How can a binder hold a largely helical surface where nonpolar side chains lie among polar and charged ones? It must cover the oily parts closely while compensating any polar group that it takes away from water. Here that surface belongs to an anti-sigma factor antagonist from a Poribacteria bacterium, and the binder is a nanobody of 117 residues.

Target sequence: MQVNVRHKGNITILDIEGKVIGADALALKSIIDQQIEAANNEAEQEEKLNLILNMERVQMMDSSGLGVLVASYTTIRRNDGRVVLLNLGGNIRSLIVMAKLMTIFDCYNTEAEAIGHFL

Starting nanobody: QLQLVESGGGLVQAGGSMRLSCAASGSTLLYIMGWHRQAPGKQRELVAAIVIFYTEYDDSVKGRFTISRDNTKNTVYLQMNSLKVEDTAVYYCARTEIIGGGEKEYWGQGTQVTVSS

Predicted starting complex, target first:
Amino acid sequence: MQVNVRHKGNITILDIEGKVIGADALALKSIIDQQIEAANNEAEQEEKLNLILNMERVQMMDSSGLGVLVASYTTIRRNDGRVVLLNLGGNIRSLIVMAKLMTIFDCYNTEAEAIGHFL
Amino acid sequence: QLQLVESGGGLVQAGGSMRLSCAASGSTLLYIMGWHRQAPGKQRELVAAIVIFYTEYDDSVKGRFTISRDNTKNTVYLQMNSLKVEDTAVYYCARTEIIGGGEKEYWGQGTQVTVSS
């Protein structure tokens, strides 16, 4: 699994590629937690994390990966942040729906739309 | 009305094992299940949590305790091995239901775990 971190203004974008399974799911959680910590450490400003998870190149996700998404959502919201999903593929979309994640995540088909969530 | 029912507590010698169970009614919401404990004179602390099959543990119990779930029985377990006197506490089962911009927490009545030396 590979994760590329991008920034557009106060928005952080994680470009996730490969299989989010087993130990790689834990690695994704660690990367997300690092973004939360970075936002919380902004001195004199209570910078809130605005996170886009770009799922375009996610090939596979298991129960650990799905659990990481839910745990990250709760951690981000408890830190007054926001997170949205971008570019769900057909297989991954089906897993997200079956796991009830569409009840808590807004999903977008373009990066511009996902960025618009935070405006 | 969600009811959480803990069972399996009691007295055990140091080095022993015990399994706690938490049965709950089903839910249509996403939720996190967790075990917390409160020792005499101390604040309640998180011990272990599970969401779907992702698990987290307090550092003091890693490698000794295992949280697991049985979805067919709506039951969550805490397997506690290599118990220490310091693990003596009331153990609480908790469910956090996740609702769009918020959370709703439910707690069991607790079960006493006493580890004797």

Numbering runs sequentially along each chain, without an antibody scheme, and CDR1 to CDR3 are the nanobody's binding loops. Each design is compared with the template, the best design so far. All structures and binding effects here are computed, and only experiments could confirm them.

## Design 1: Ile52→Gly

Problem: What is the expected effect of Ile52→Gly on binding?

Solution: It is expected to diminish binding. In CDR2, Ile52 rests against target Ser63, Leu66 and Gly67. With glycine, the nanobody has no reliably predicted position on the target. Losing the side chain probably removes useful packing and may loosen the loop. The starting design remains the template.

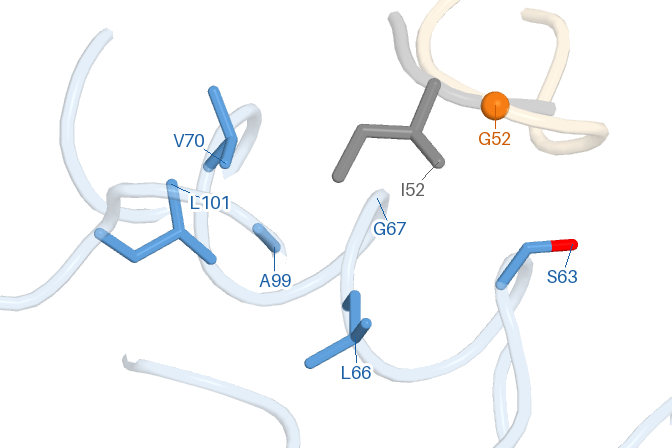
Ile52→Gly, with the old side chain in gray, the new residue in orange and target residues, including Ser63, Leu66 and Gly67, in blue. Dashes in these pictures mark polar contacts in a single prediction; a bond that most other predictions lack is treated as absent in the text.

## Design 2: Thr28→Ser/Ile52→Leu

Problem: Would Thr28→Ser/Ile52→Leu strengthen the nanobody's grip?

Solution: No, predicted binding stays roughly where it was. Ser28 in CDR1 keeps the backbone hydrogen bond to target Lys100, and Leu52 meets the same residues as isoleucine, as befits conservative substitutions. Elsewhere, binder Ile32 gains contact with target Val70, while binder Glu56 loses its salt bridge to target Lys29. Neither mutation is kept.

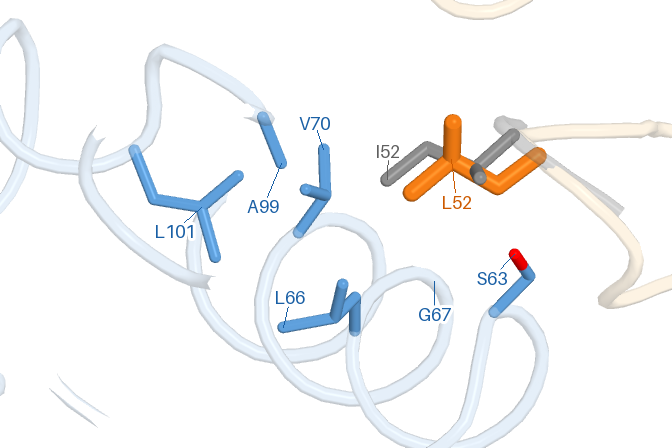
Ile52→Leu beside target Ser63, Leu66 and Gly67.

## Design 3: Tyr54→Trp

Problem: Does Tyr54→Trp make a better or a worse binder?

Solution: A worse binder, by prediction. Tyr54 in CDR2 lies against target Leu26, Lys29, Gly67, Val68 and Ala71. The tryptophan variant yields no dependable complex, perhaps because its larger ring system fits poorly among these helical residues. Tyrosine stays.

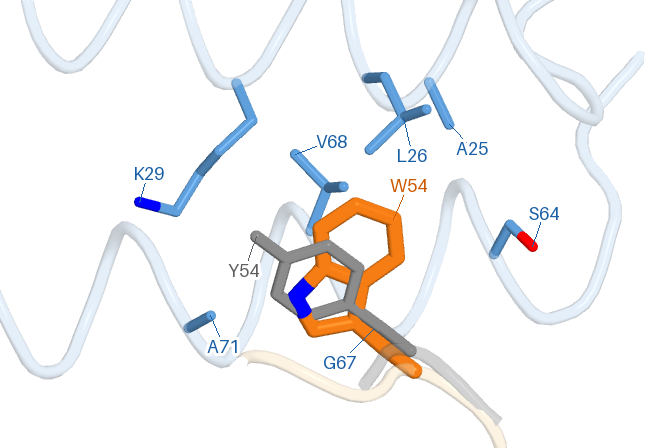
Tyr54→Trp among target Leu26, Lys29, Gly67, Val68 and Ala71.

## Design 4: Ile52→Phe

Problem: How does Ile52→Phe fare against the template?

Solution: It is predicted to fare far better. Phe52 retains the contacts with target Ser63, Leu66 and Gly67 and extends to Val70, Ala99 and Leu101. Because glycine has no side chain, target Gly67 plausibly leaves room for a flat ring to reach nonpolar surface that isoleucine and leucine miss. This design becomes the template.

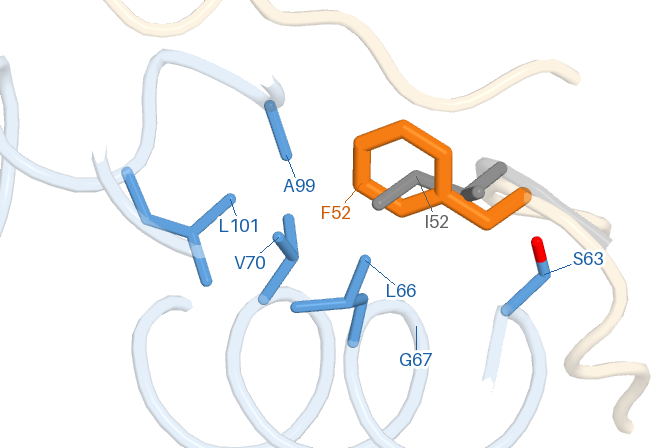
Ile52→Phe with target Leu66, Gly67, Val70, Ala99 and Leu101.

## Design 5: Ser27→Thr

Problem: Does Ser27→Thr raise, lower or preserve binding?

Solution: It lowers predicted binding sharply. Ser27 in CDR1 only grazes target Lys100, yet the threonine variant cannot be placed on the target with confidence. The contacts do not explain so large an effect from an added methyl group. Serine is retained.

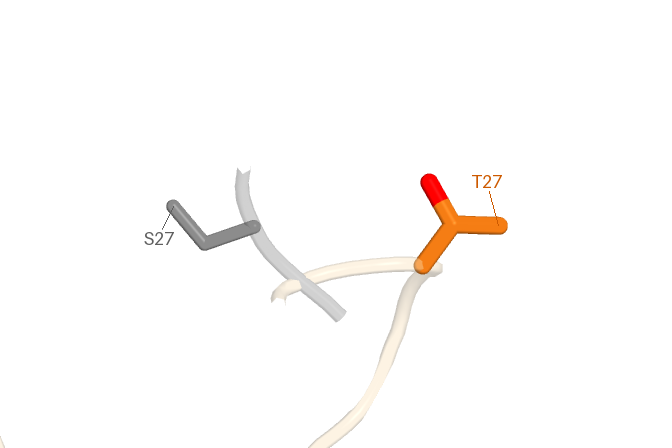
Ser27→Thr overlaid on the template's pose, with no target residue near enough to draw.

## Design 6: Glu56→Gln/Ile98→Gln

Problem: What effect should Glu56→Gln/Ile98→Gln have on binding?

Solution: It is expected to diminish binding greatly. In the starting complex, Glu56 in CDR2 forms a salt bridge with target Lys29, and Ile98 in CDR3 leans on target Tyr73 and Thr74. The glutamines remove a charge and make a nonpolar side chain polar, and no trustworthy complex emerges. Either mutation could be responsible, and both are dropped.

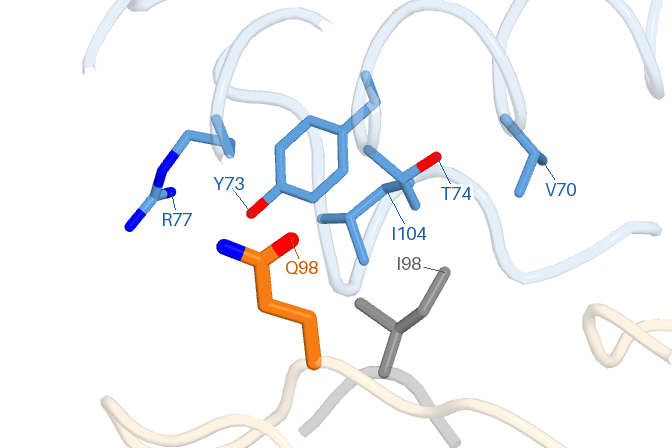
Ile98→Gln overlaid on the template's pose, near target Tyr73 and Thr74.

## Design 7: Leu30→Ile/Thr96→Ile

Problem: Would Leu30→Ile/Thr96→Ile tighten the hold on the target?

Solution: No, it weakens the modelled grip. Leu30 in CDR1 contacts target Leu101 and Ile104; isoleucine keeps these and adds target Val70 and Lys100. Position 96 in CDR3 merely brushes target Arg78 before and after. These contacts do not account for the loss, a reminder that touching more residues need not mean fitting better. The template stands.

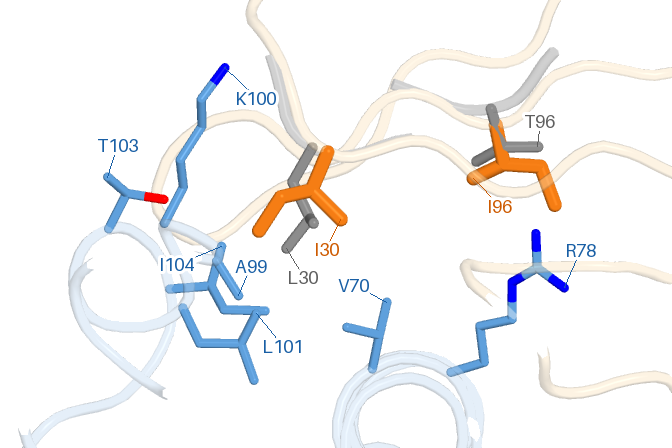
Leu30→Ile/Thr96→Ile with target Val70, Arg78, Lys100, Leu101 and Ile104.

## Design 8: Phe53→Ala

Problem: Is the nanobody a better or a worse binder with Phe53→Ala?

Solution: A better binder, as computed. Phe53 in CDR2 simply rests against target Ser63. Ala53 keeps that contact and adds hydrogen bonding through its backbone, including a bond to the serine's own backbone. The smaller side chain seems to let the main chains approach each other. Ala53 joins Phe52 in the template.

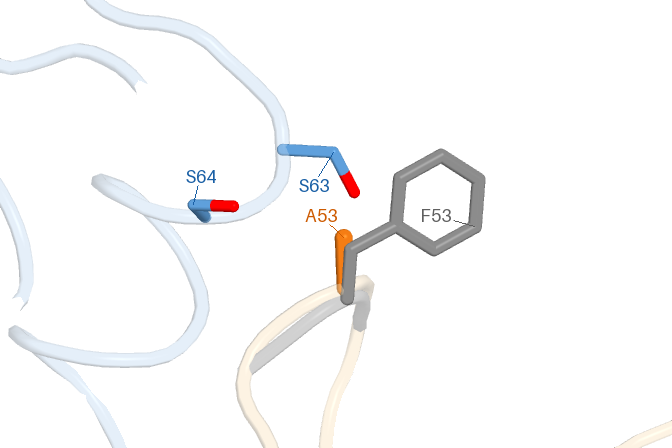
Phe53→Ala beside target Ser63 and Ser64.

## Design 9: Thr28→Asp/Val51→Ser

Problem: How does Thr28→Asp/Val51→Ser compare with the template?

Solution: It fares worse in the prediction. Asp28 preserves the backbone hydrogen bond to target Lys100 but gains no salt bridge. In CDR2, Val51 touches target Gly67 and Val70, whereas serine reaches only Gly67. Lost nonpolar packing is a likely cause, although the pair cannot be separated here. Neither is carried forward.

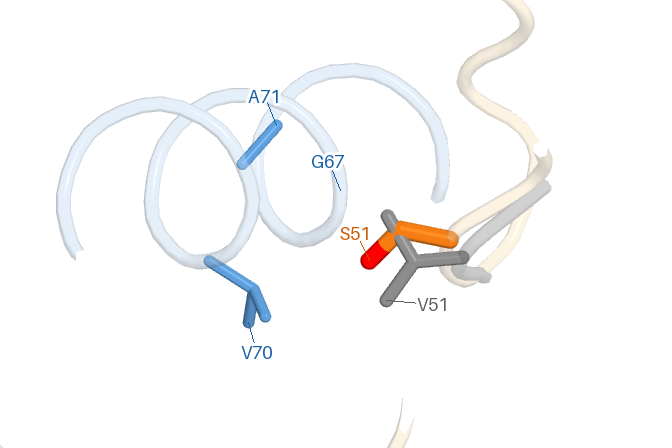
Val51→Ser with target Gly67, Val70 and Ala71.

## Design 10: Gly101→Asp/Glu103→Gln

Problem: Is binding raised, lowered or preserved by Gly101→Asp/Glu103→Gln?

Solution: Predicted binding is lowered greatly. In CDR3, the backbone of Gly101 hydrogen-bonds to target Tyr73 and Arg77; Asp101 keeps only the bond to Arg77. Gln103 trades glutamate's salt bridge with target Arg78 for hydrogen bonds to that arginine and the backbone of target Thr74.

Binder Thr28, Leu30 and Ile98 also lose their respective interactions with target Lys100, Ile104 and Thr74. The lost charge pair and a wider shift of the interface may both contribute. The template is unchanged.

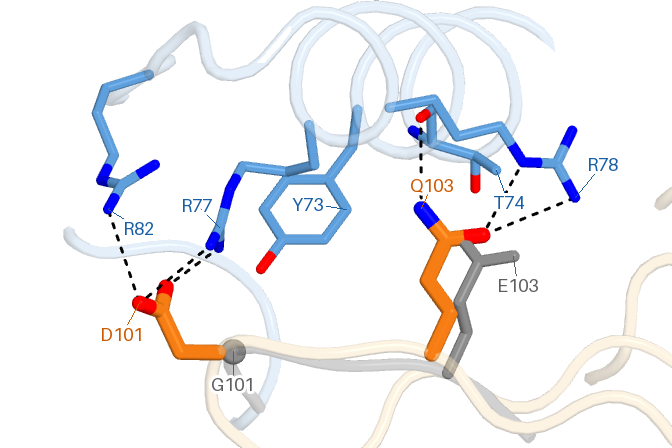
Gly101→Asp/Glu103→Gln with target Tyr73, Thr74, Arg77 and Arg78.

## Design 11: Ala53→His/Glu56→Asn

Problem: What is Ala53→His/Glu56→Asn expected to do to binding?

Solution: It is expected to diminish binding severely. In the template, Ala53 hydrogen-bonds to target Ser63, while Glu56 now makes only glancing contact with target Lys29. The variant's placement is uncertain. Histidine may crowd the approach to Ser63, but the shorter, neutral asparagine could also matter. Both are discarded.

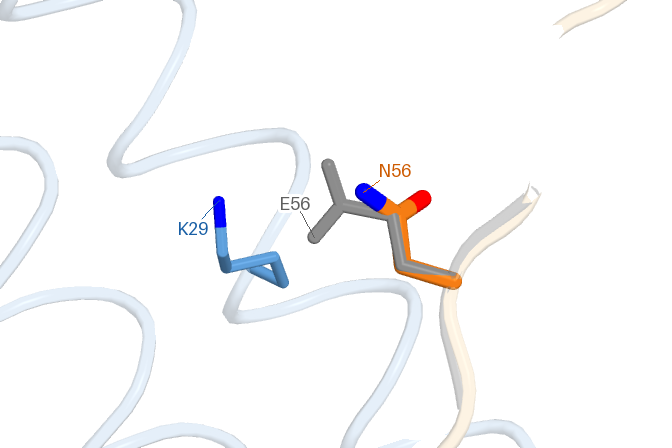
Glu56→Asn overlaid on the template's pose, beside target Lys29.

## Design 12: Phe52→Asn

Problem: Would Phe52→Asn give a stronger grip?

Solution: No, the predicted grip is far weaker. The template's ring contacts target Leu66, Gly67, Val70, Ala99 and Leu101, while Asn52 meets only target Ser63. Binder Ala53 also loses its bond to the Ser63 backbone. A short polar amide apparently neither covers the nonpolar patch nor holds its neighbour in place. Phe52 stays.

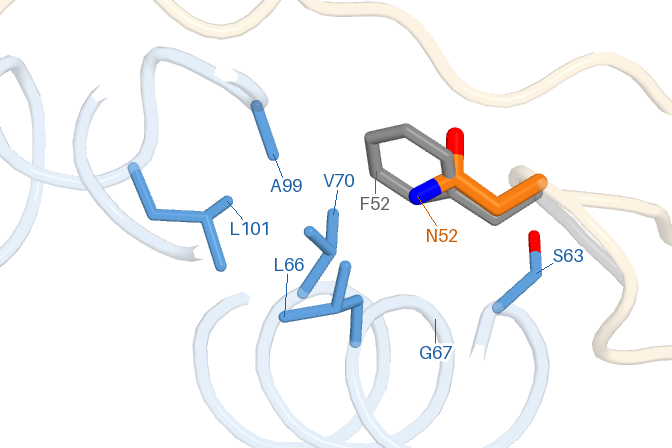
Phe52→Asn with target Ser63, Leu66, Val70, Ala99 and Leu101.

## Design 13: Thr96→Arg

Problem: Does Thr96→Arg turn the template into a better or a worse binder?

Solution: Neither; predicted binding stays comparable. Thr96 has little contact with target Arg78, and Arg96 brings a like charge close to it. Flexible side chains with access to water may soften the repulsion. With no clear gain, threonine remains.

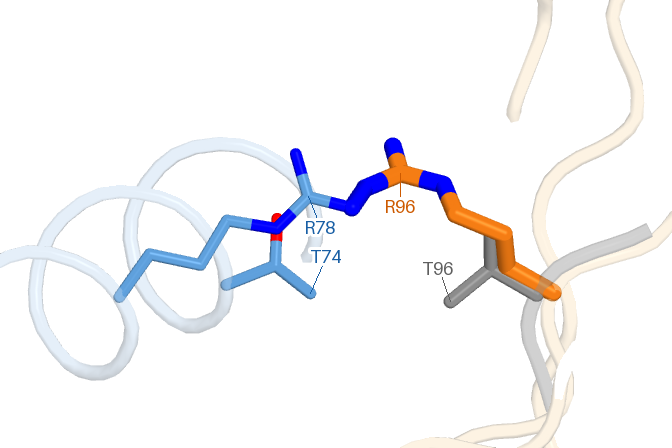
Thr96→Arg near target Thr74 and Arg78.

## Design 14: Ile32→Glu/Phe52→Leu

Problem: How does the Ile32→Glu/Phe52→Leu variant fare?

Solution: It is computed to fare far worse than the template. Ile32 in CDR1 sits against target Val70 and Thr74, whereas glutamate only skims Thr74 and Arg78. Leu52 keeps target Leu66 and Gly67 but gives up Val70, Ala99 and Leu101. Both mutations shed nonpolar contact, so both may contribute, and neither is kept.

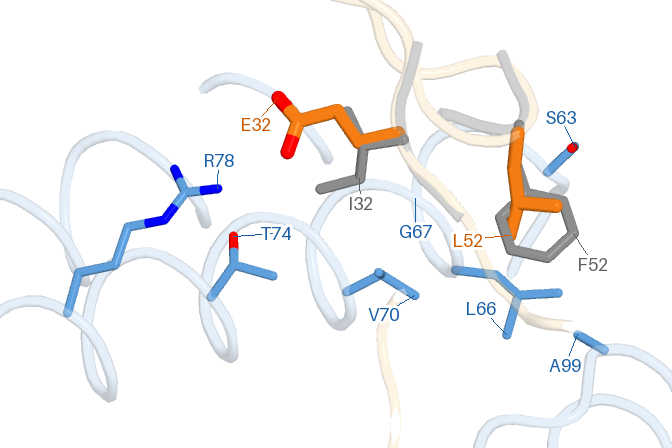
Ile32→Glu/Phe52→Leu with target Leu66, Gly67, Val70, Thr74 and Arg78.

## Design 15: Ala53→Val

Problem: Will Ala53→Val raise, lower or preserve binding?

Solution: It lowers modelled binding. Val53 touches target Ser63 and Ser64 but lacks alanine's backbone hydrogen bonds, and binder Phe52 loses contact with target Val70. As with phenylalanine at position 53, extra bulk appears to hold the backbone away. Alanine stays.

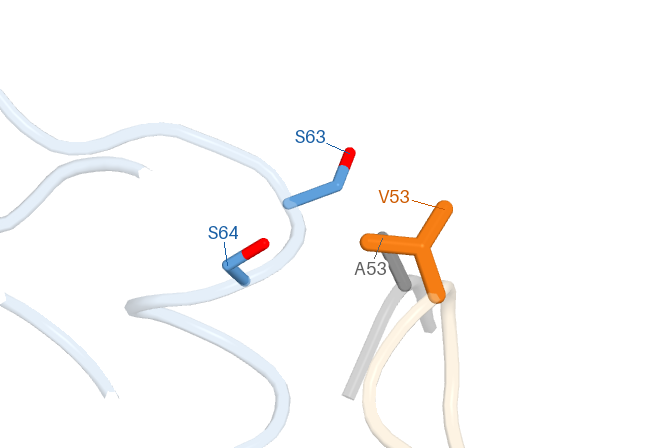
Ala53→Val next to target Ser63 and Ser64.

## Design 16: Ile99→Thr/Gly100→Lys

Problem: What change in binding is expected from Ile99→Thr/Gly100→Lys?

Solution: The pair is expected to enhance binding. In CDR3, Ile99 has no lasting target contact and Gly100 only grazes target Thr103. The binder's new Lys100 lies along target Thr103 and Ile104 and forms a salt bridge with Asp106, while Thr99 lightly touches target Tyr73 and Ile104. Binder Gly101 loses its backbone hydrogen bond to target Arg77.

Lysine's hydrocarbon stem and charged tip plausibly suit this spot, but neither mutation is tested alone. Both are kept.

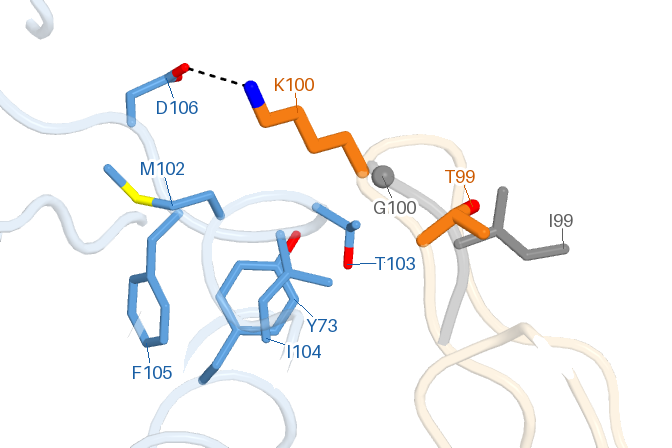
Ile99→Thr/Gly100→Lys with target Tyr73, Thr103, Ile104 and Asp106.

## What the predictions favor

The best design overall carries Ile52→Phe/Phe53→Ala/Ile99→Thr/Gly100→Lys. It is predicted to bind far better than the starting nanobody, with a confidently modelled interface.

Final sequence: QLQLVESGGGLVQAGGSMRLSCAASGSTLLYIMGWHRQAPGKQRELVAAIVFAYTEYDDSVKGRFTISRDNTKNTVYLQMNSLKVEDTAVYYCARTEITKGGEKEYWGQGTQVTVSS

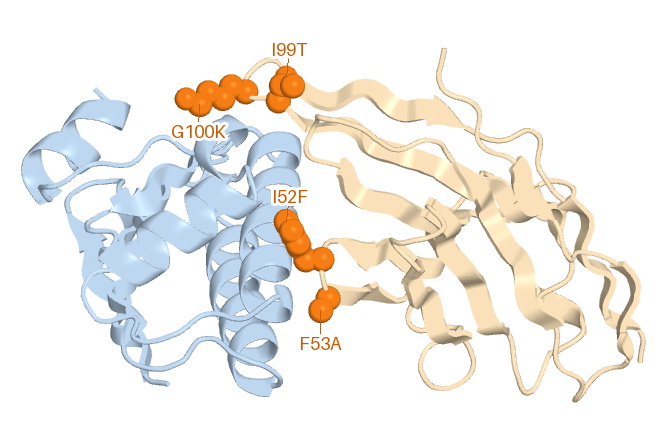
The final complex, with the target pale blue, the binder pale orange and side chains that differ from the start as orange spheres.

In the binder's CDR2, the predictions favor phenylalanine at 52 to cover the nonpolar patch around target Leu66, Val70 and Leu101. Beside it, they prefer a small alanine at 53, whose backbone bonds to target Ser63, and tyrosine over tryptophan at 54.

Nonpolar binder residues at 30, 32, 51 and 98 extend the packing, while binder Glu56, Lys100 and Glu103 pair with target Lys29, Asp106 and Arg78, respectively. Evidence for these positions comes from paired mutations, so their individual importance is less certain.

The predictions argue against a tiny or polar residue at 52, bulk at 53 and threonine at 27. More tentatively, they also argue against making the nonpolar positions polar or neutralizing the interface glutamates.